The surface covered by the binder consists of an exposed β-strand and the largely nonpolar faces of the helices beside it. It belongs to a gammaproteobacterial protein annotated as implicated in DNA repair with RecA and MutS. All structures and outcomes here are computed, so every effect on binding is a prediction rather than a measurement.

Target sequence: MLQVRAETLAVHSAVSEACVQEMSSGILALAGADIAIAVSGYAGPEGGEDGTPAGTVWFAWNFRGQTETKRMCFAGDCETVVAKAVRYALAALSEKLAHWQ

The starting design is an 80-residue minibinder: GYAFAFVIAINPDDDDEDDIIILVATMSLDGSDENPSRLSRPLAAGARRYRRSSDREERREIVREAMEYLEEVLRAFRSQ

This is the structural model for those sequences.
Amino acid sequence: MLQVRAETLAVHSAVSEACVQEMSSGILALAGADIAIAVSGYAGPEGGEDGTPAGTVWFAWNFRGQTETKRMCFAGDCETVVAKAVRYALAALSEKLAHWQ
Amino acid sequence: GYAFAFVIAINPDDDDEDDIIILVATMSLDGSDENPSRLSRPLAAGARRYRRSSDREERREIVREAMEYLEEVLRAFRSQ
């Protein structure tokens, strides 16, 4: 019900647009919510086996089924990357809420 | 190295200030385990209980426990 199927993780990495889209849809449905955010990223020190750099983070913001995704690459150590990802996700949410009817 | 994931959900009532669900998963990047790590196990169990529950008060408690666990995990992660 968090809706990231084993097939998705087998075909796509956990750090991917497909994965965050499925995660955001899954939690939206599970919680019966209007808004969901999903975030998945490589904190480091290594990135993905496919060559994706450490610090790469995918985001999805899902407003009643309408999803926007974004990829960022943050500099810093593991803790810094996670902190920046959290801050970015919440700052973007705050901005999107200001414009959401 | 580590990968991380989290989700946030906000309830539909925009007057409601305290119904936020946050679930976190972390996993090693060694390639032997692409499923959620043991850090995510308590959250997965909570999600299963949430899905099975028809009691609103039980569901709120499950969410509260998950939020407290997530804060603890994030604090521990930042302390490394």
């Amino acid at each position: 019900m968090l809706q990231v199927r084993a097939e998705t993780l087998a075909v796509h990495s956990a750090v991917s647009e497909a994965c965050v889209q499925e995660m955001s849809s899954g939690i939206l449905a599970l919680a019966g919510a209007d808004i969901a955010i999903a975030v998945s990223g490589y904190a480091g020190p290594e990135g993905g086996e496919d060559g994706t750099p450490a610090g790469t983070v995918w985001f999805a913001w899902n407003f009643r089924g309408q999803t926007e995704t974004k990829r960022m690459c943050f500099a810093g150590d593991c803790e810094t990357v996670v902190a920046k990802a959290v801050r970015y996700a919440l700052a973007a949410l705050s901005e999107k809420l200001a414009h959401w009817q | 190295g580590y990968a991380f994931a989290f989700v946030i959900a906000i309830n539909p009532d925009d007057d409601d200030e305290d119904d936020i669900i946050i679930l976190v998963a972390t996993m090693s990047l060694d390639g032997s385990d692409e499923n959620p790590s043991r850090l995510s196990r308590p959250l997965a169990a909570g999600a299963r209980r949430y899905r099975r529950s028809s009691d609103r008060e039980e569901r709120r408690e499950i969410v509260r426990e998950a939020m407290e666990y997530l804060e603890e995990v994030l604090r521990a992660f930042r302390s490394q």

Mutations always refer to the binder. Each candidate is made from, and compared with, the current lead. At first this is the starting design, which cannot be placed on the target with confidence.

The first candidate combines A5T and V7E in the binder's first strand, and it comes out ahead in the prediction. A defined pose emerges, with T5 resting on target M1, M23 and S40, and E7 on target M23. Threonine suits β-strands and glutamate can lay its methylenes against methionine, so either may contribute. Both are carried forward.

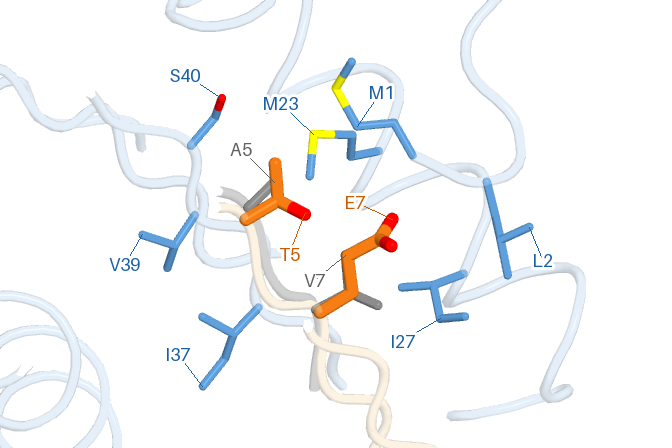
V7E and A5T near target M1, M23, I27 and S40, with old side chains in gray, new ones in orange and target residues in blue. These views use one predicted model apiece and draw its polar contacts as dashes; some don't hold up in repeat predictions, and the text doesn't count them.

F6L with P36L is strongly disfavored by the calculation, and no reliable pose remains. In the lead, F6 pairs its backbone with target V39 and packs against V39, A85, V86 and A89, while loop residue P36 makes no lasting contact. A smaller side chain at 6 or a looser loop could be responsible.

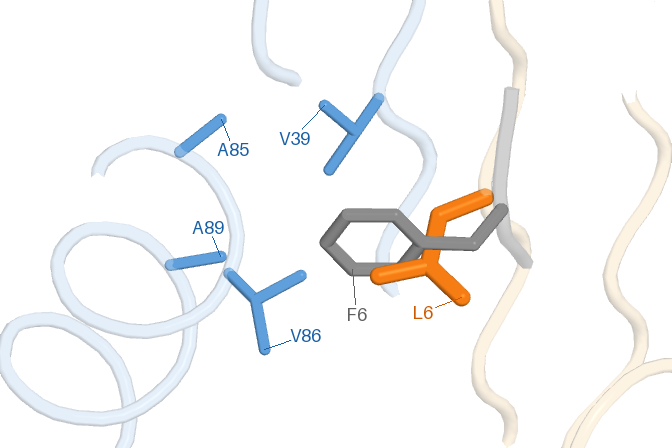
F6L with target V39, A85, V86 and A89.

With N11K and L70V, the modelled interface improves. N11 only grazed target G32, A33 and D34, whereas K11 packs on A33. The pose shifts, and helix position 70 moves from target V86 to L90. Binder V63 and M67 gain target L97 and S94, respectively, although some packing elsewhere and the salt bridge from binder R78 to target E79 are lost. The benefit may lie in this reseating of the helix, and the candidate becomes the current lead.

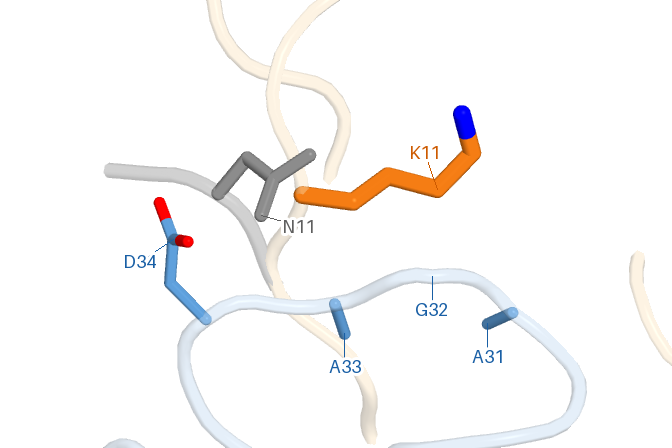
N11K beside target A31, G32, A33 and D34.

Pairing F4E with V70I ranks far lower. The binder loses its defined placement, and with it the contact of V70 with target L90. F4 had paired with the backbone of target G41 and filled a pocket formed by G41, Y42, A43, V57, V81, V82 and A85. Burying a carboxylate there is probably costlier than adding a methyl group at 70.

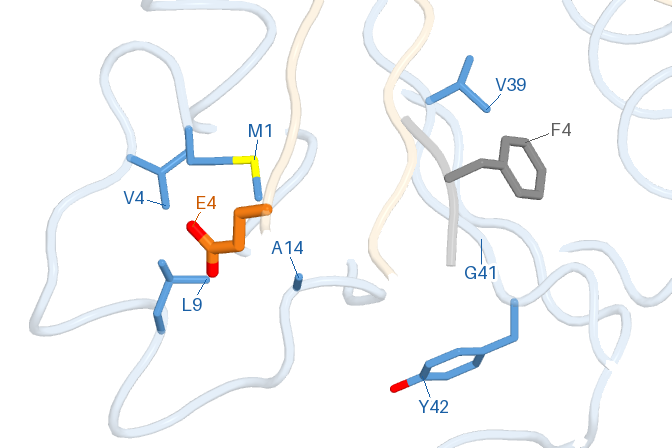
F4E laid onto the earlier design's pose, near target V39, G41 and Y42.

F4E with I10R also falls far behind in the prediction, again without a dependable pose. I10 had bonded to the backbone of target D34 and I35 and packed on I35, L93 and L97, so both mutations put charge into nonpolar sites. F4E is common to this candidate and the previous one, which casts suspicion on it without isolating it.

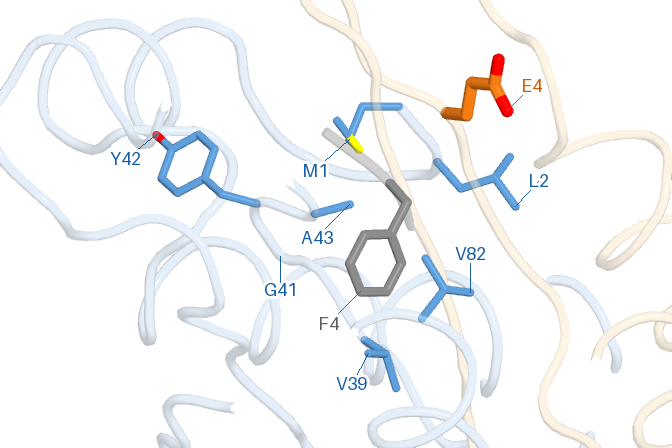
F4E superposed on the earlier design's pose, with target V39, G41, Y42, A43 and V82.

Together, I10L and P12R are expected to enhance affinity. L10 keeps the backbone pairing and the packing on target I35 and L93, but leaves L97. P12 merely rested on target D34; R12 forms a backbone hydrogen bond to it, packs on W100 and bonds to the backbone of Q101, despite the like charge of target R64 nearby. Replacing proline frees a backbone amide, which plausibly extends the strand pairing. The pose shifts, bringing binder F6 onto target L90, and both mutations are retained.

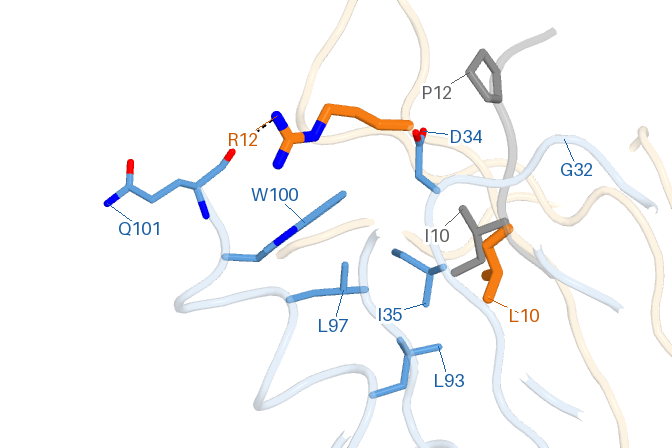
I10L and P12R among target D34, I35, L93, L97, W100 and Q101.

The candidate carrying D14P and M27L ranks higher. In the second strand, M27 only brushed target V82 and V86, whereas L27 settles on V82, and binder R52 gains a hydrogen bond to the backbone of target L97. Position 14 has no stable target contact before or after, though proline may stiffen its loop. This becomes the current lead.

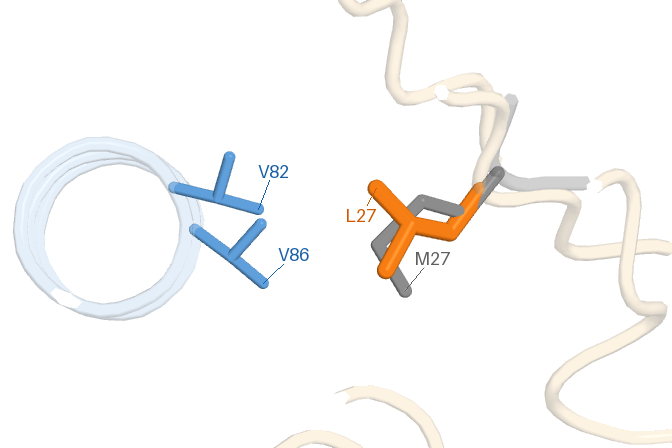
M27L beside target V82 and V86.

G46Y alone makes the modelled interface deteriorate sharply. Neither residue holds a contact with the target, yet the pose moves, and binder Y50 loses its hydrogen bond to the backbone of target L90 and its packing on S94 and L97. Glycine may permit a loop conformation that positions Y50.

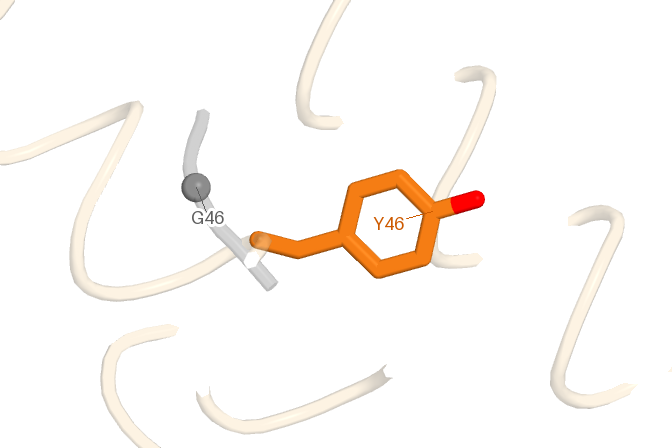
G46Y, with no target residue close enough to be drawn.

Y2G with P36L comes out behind in the prediction. Y2 paired with the backbone of target A43 and G44, but G2 keeps only A43, and the previously unengaged position 36 just skims target C78 and E79. As the pose shifts, binder G1, R12 and Y50 lose hydrogen bonds. A flexible glycine may fray the end of the strand, although the mutations are not separated.

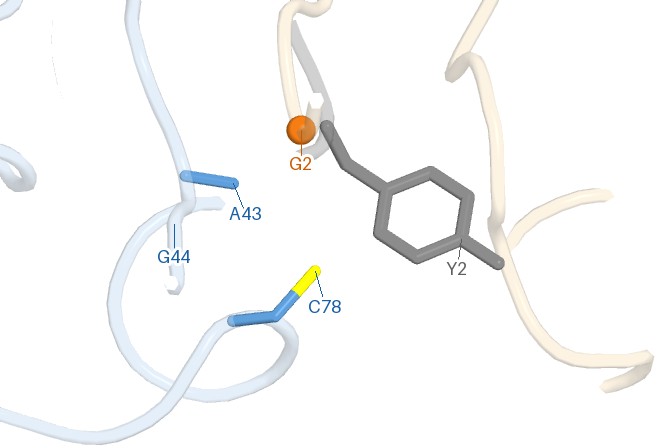
Y2G near target A43, G44 and C78.

The single mutation I20L, in the second strand, is favored by the calculation. Both isomers pack on target L97, while binder E7 gains target I27 and binder Y50 stops packing on target S94. Leucine's shape may fit better here, but the contacts offer no clear explanation. I20L joins the current lead.

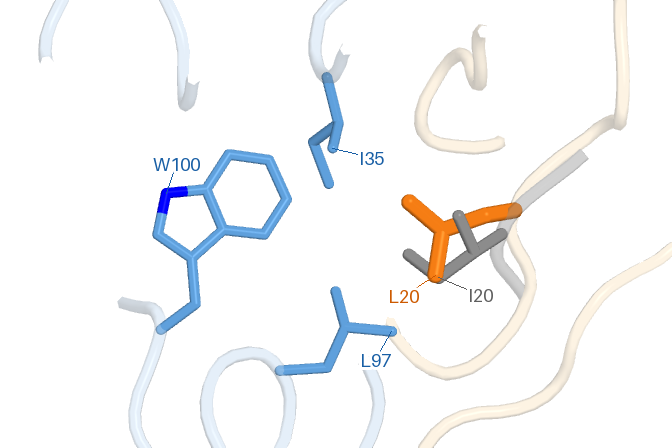
I20L with target I35, L97 and W100.

G1D and R59H together are expected to reduce affinity greatly. D1 still bonds to target E46, as G1 did, but sets one negative charge beside another. On the binder helix, R59 formed a salt bridge with target E95 and packed on S94 and A98; the shorter, mostly neutral H59 keeps only S94. Both changes appear to worsen the electrostatic match.

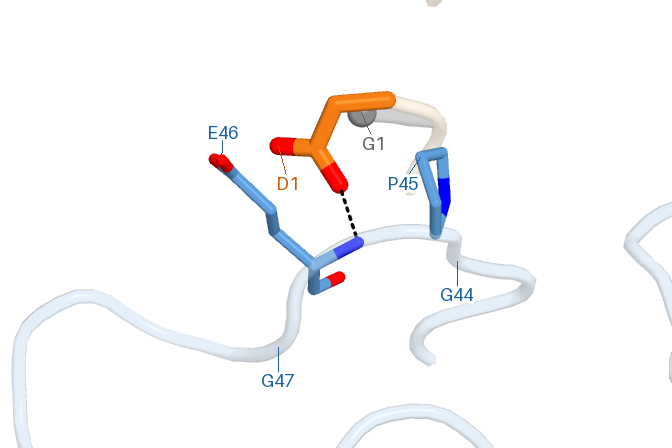
G1D beside target G44, P45, E46 and G47.

F6L with D33S ranks about level with the current lead, which stays in place. L6 preserves the backbone pairing and the packing on target V39 and V86 but no longer reaches L90, and loop position 33 remains out of steady contact. Leucine is therefore tolerated in this background, so the earlier loss of pose may reflect P36L or a less settled interface.

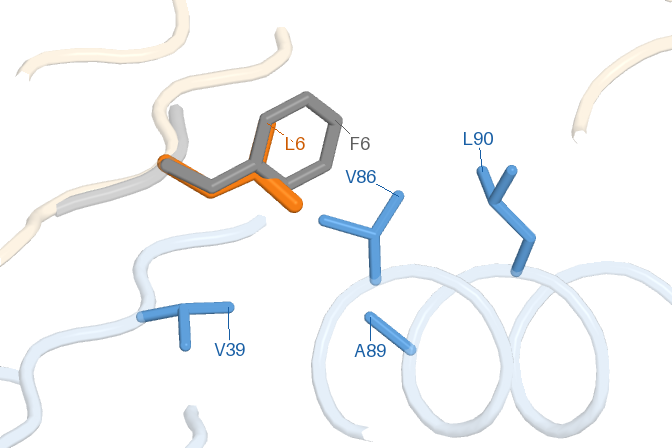
F6L against target V39, V86, A89 and L90.

For E7W with R12L, the calculation is strongly unfavorable. W7 trades target M23 for L2 while keeping I27. L12 retains the bond to target D34 and the packing on W100, adds I35 and removes the like charge near R64. These local changes look harmless, but binder Y50 loses its hold on target L90, L93 and S94, perhaps because the bulky tryptophan disturbs the fit.

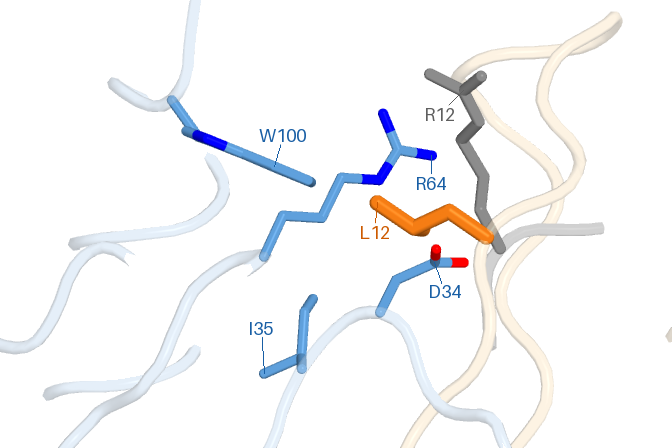
R12L with target D34, I35, R64 and W100.

E7D combined with A9V ranks lower. The shorter D7 keeps target I27 but loses M23. V9 packs on target I27, A31, A33 and A36, which A9 only grazed, while binder L23 loses target A31. Added nonpolar contact thus brings no net predicted gain, possibly because valine crowds the site or aspartate suits a strand poorly.

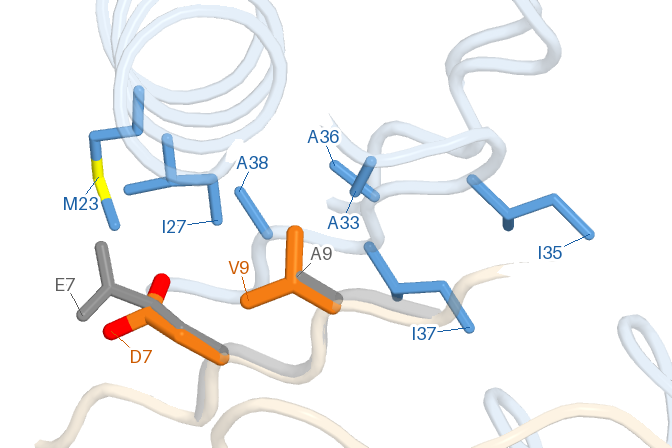
A9V and E7D near target M23, I27, A33 and A36.

With A3R and V63F, the modelled interface deteriorates markedly. A3 lay lightly against target G41 and A43, whereas R3 reaches A14, V15 and Y42. On the helix, F63 keeps target L90 but exchanges A91 for L93, just as binder Y50 loses target L93 and its hydrogen bonds to L90 and S94. The new ring may displace the tyrosine.

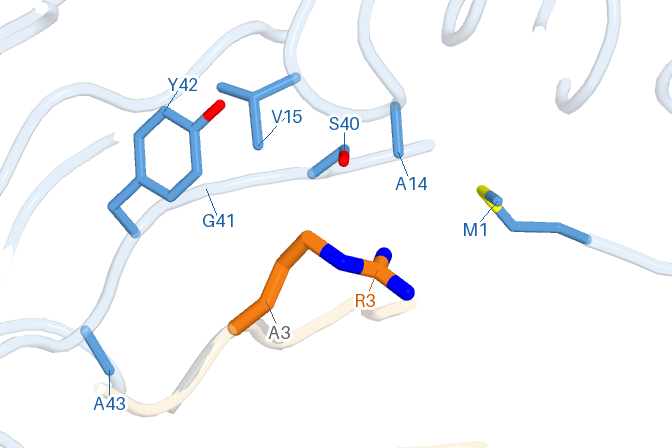
A3R among target A14, V15, G41, Y42 and A43.

R38Q with L74Y is disfavored by the calculation. Strand position 38 has no persistent target contact in either form. Helix residue L74 covered target E79, V82 and A83, but Y74 touches only E79, suggesting that the ring fits this shallow patch less well than leucine.

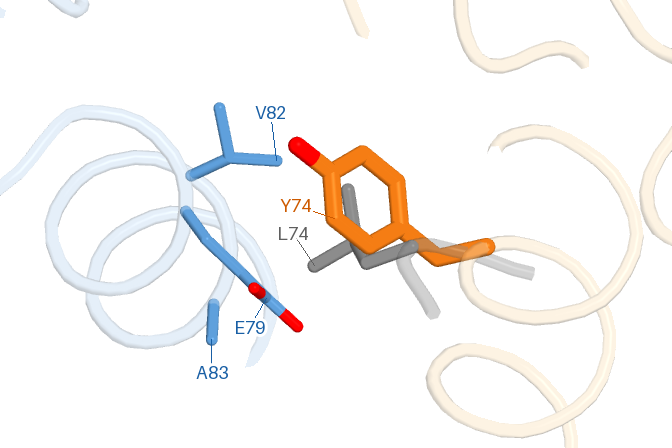
L74Y beside target E79, V82 and A83.

T5W and R12N leave the candidate far behind in the prediction. W5 keeps target M23 but swaps S40 for M1, while N12 retains target D34 and W100 and sheds the like charge near R64. Binder F6 loses target L90 and binder E7 loses target I27, so the larger residue at 5 may unseat its strand neighbors.

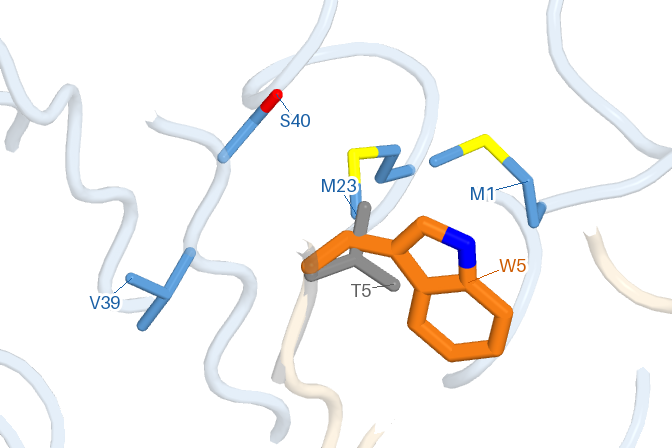
T5W with target M1, M23, V39 and S40.

T5I with K11N likewise ranks much lower. I5 also abandons target S40 for M1, and binder F6 again loses target L90. N11 packs on target A33 and bonds to the backbone of D34, where K11 now makes only glancing contact, but binder R59 and V63 lose target A98 and A91, respectively. Since isoleucine is branched like threonine, the missing hydroxyl may matter, though neither mutation is tested alone.

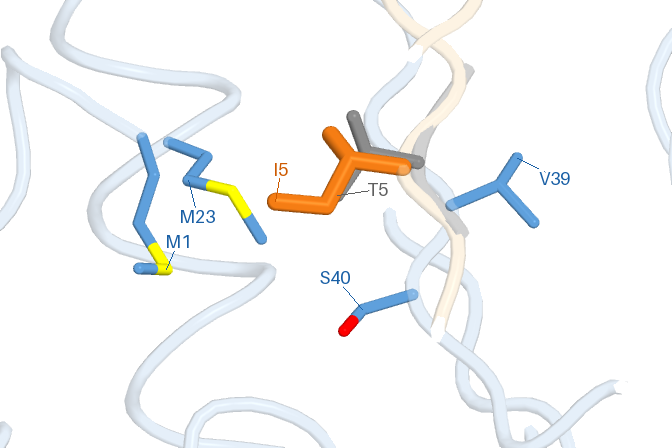
T5I against target M1, M23, V39 and S40.

The best design overall is the lead established by I20L, which carries A5T, V7E, I10L, N11K, P12R, D14P, I20L, M27L and L70V. It ranks far above the start and has a confidently predicted interface.

Final sequence: GYAFTFEIALKRDPDDEDDLIILVATLSLDGSDENPSRLSRPLAAGARRYRRSSDREERREIVREAMEYVEEVLRAFRSQ

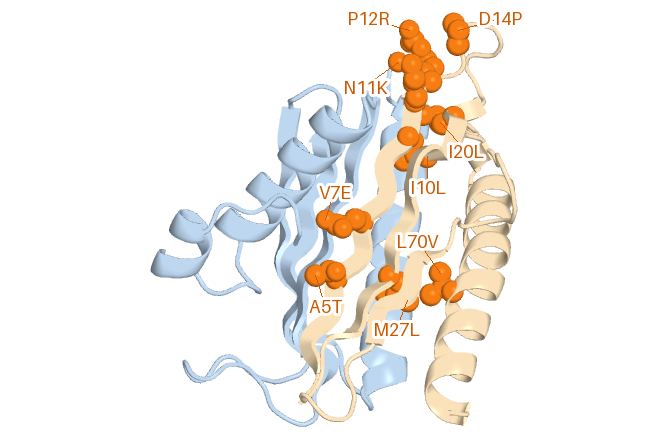
The whole final complex, with the target in pale blue, the binder in pale orange and side chains that differ from the start as orange spheres.

For this target, the predictions favor a strand whose even positions from 2 to 12 hydrogen-bond along the target backbone from G44 to D34. Its inward side chains are best kept hydrophobic: phenylalanine at 4, phenylalanine or leucine at 6, isoleucine at 8 and leucine at 10. On the other face, threonine at 5 and glutamate at 7 suit target M23 and its neighbors.

Against the target's long helix, the calculations favor aliphatic residues at binder positions 20, 27, 63, 67, 70 and 74, tyrosine at 50 with glycine at 46 in the preceding loop, and arginines at 59 and 78 opposite target E95 and E79. They argue against charge at 4 or 10, an acid next to target E46, glycine at 2, larger nonpolar residues at 5 and aromatic rings at 7, 46, 63 or 74. Except at 46, these cautions rest on paired mutations and remain inferences.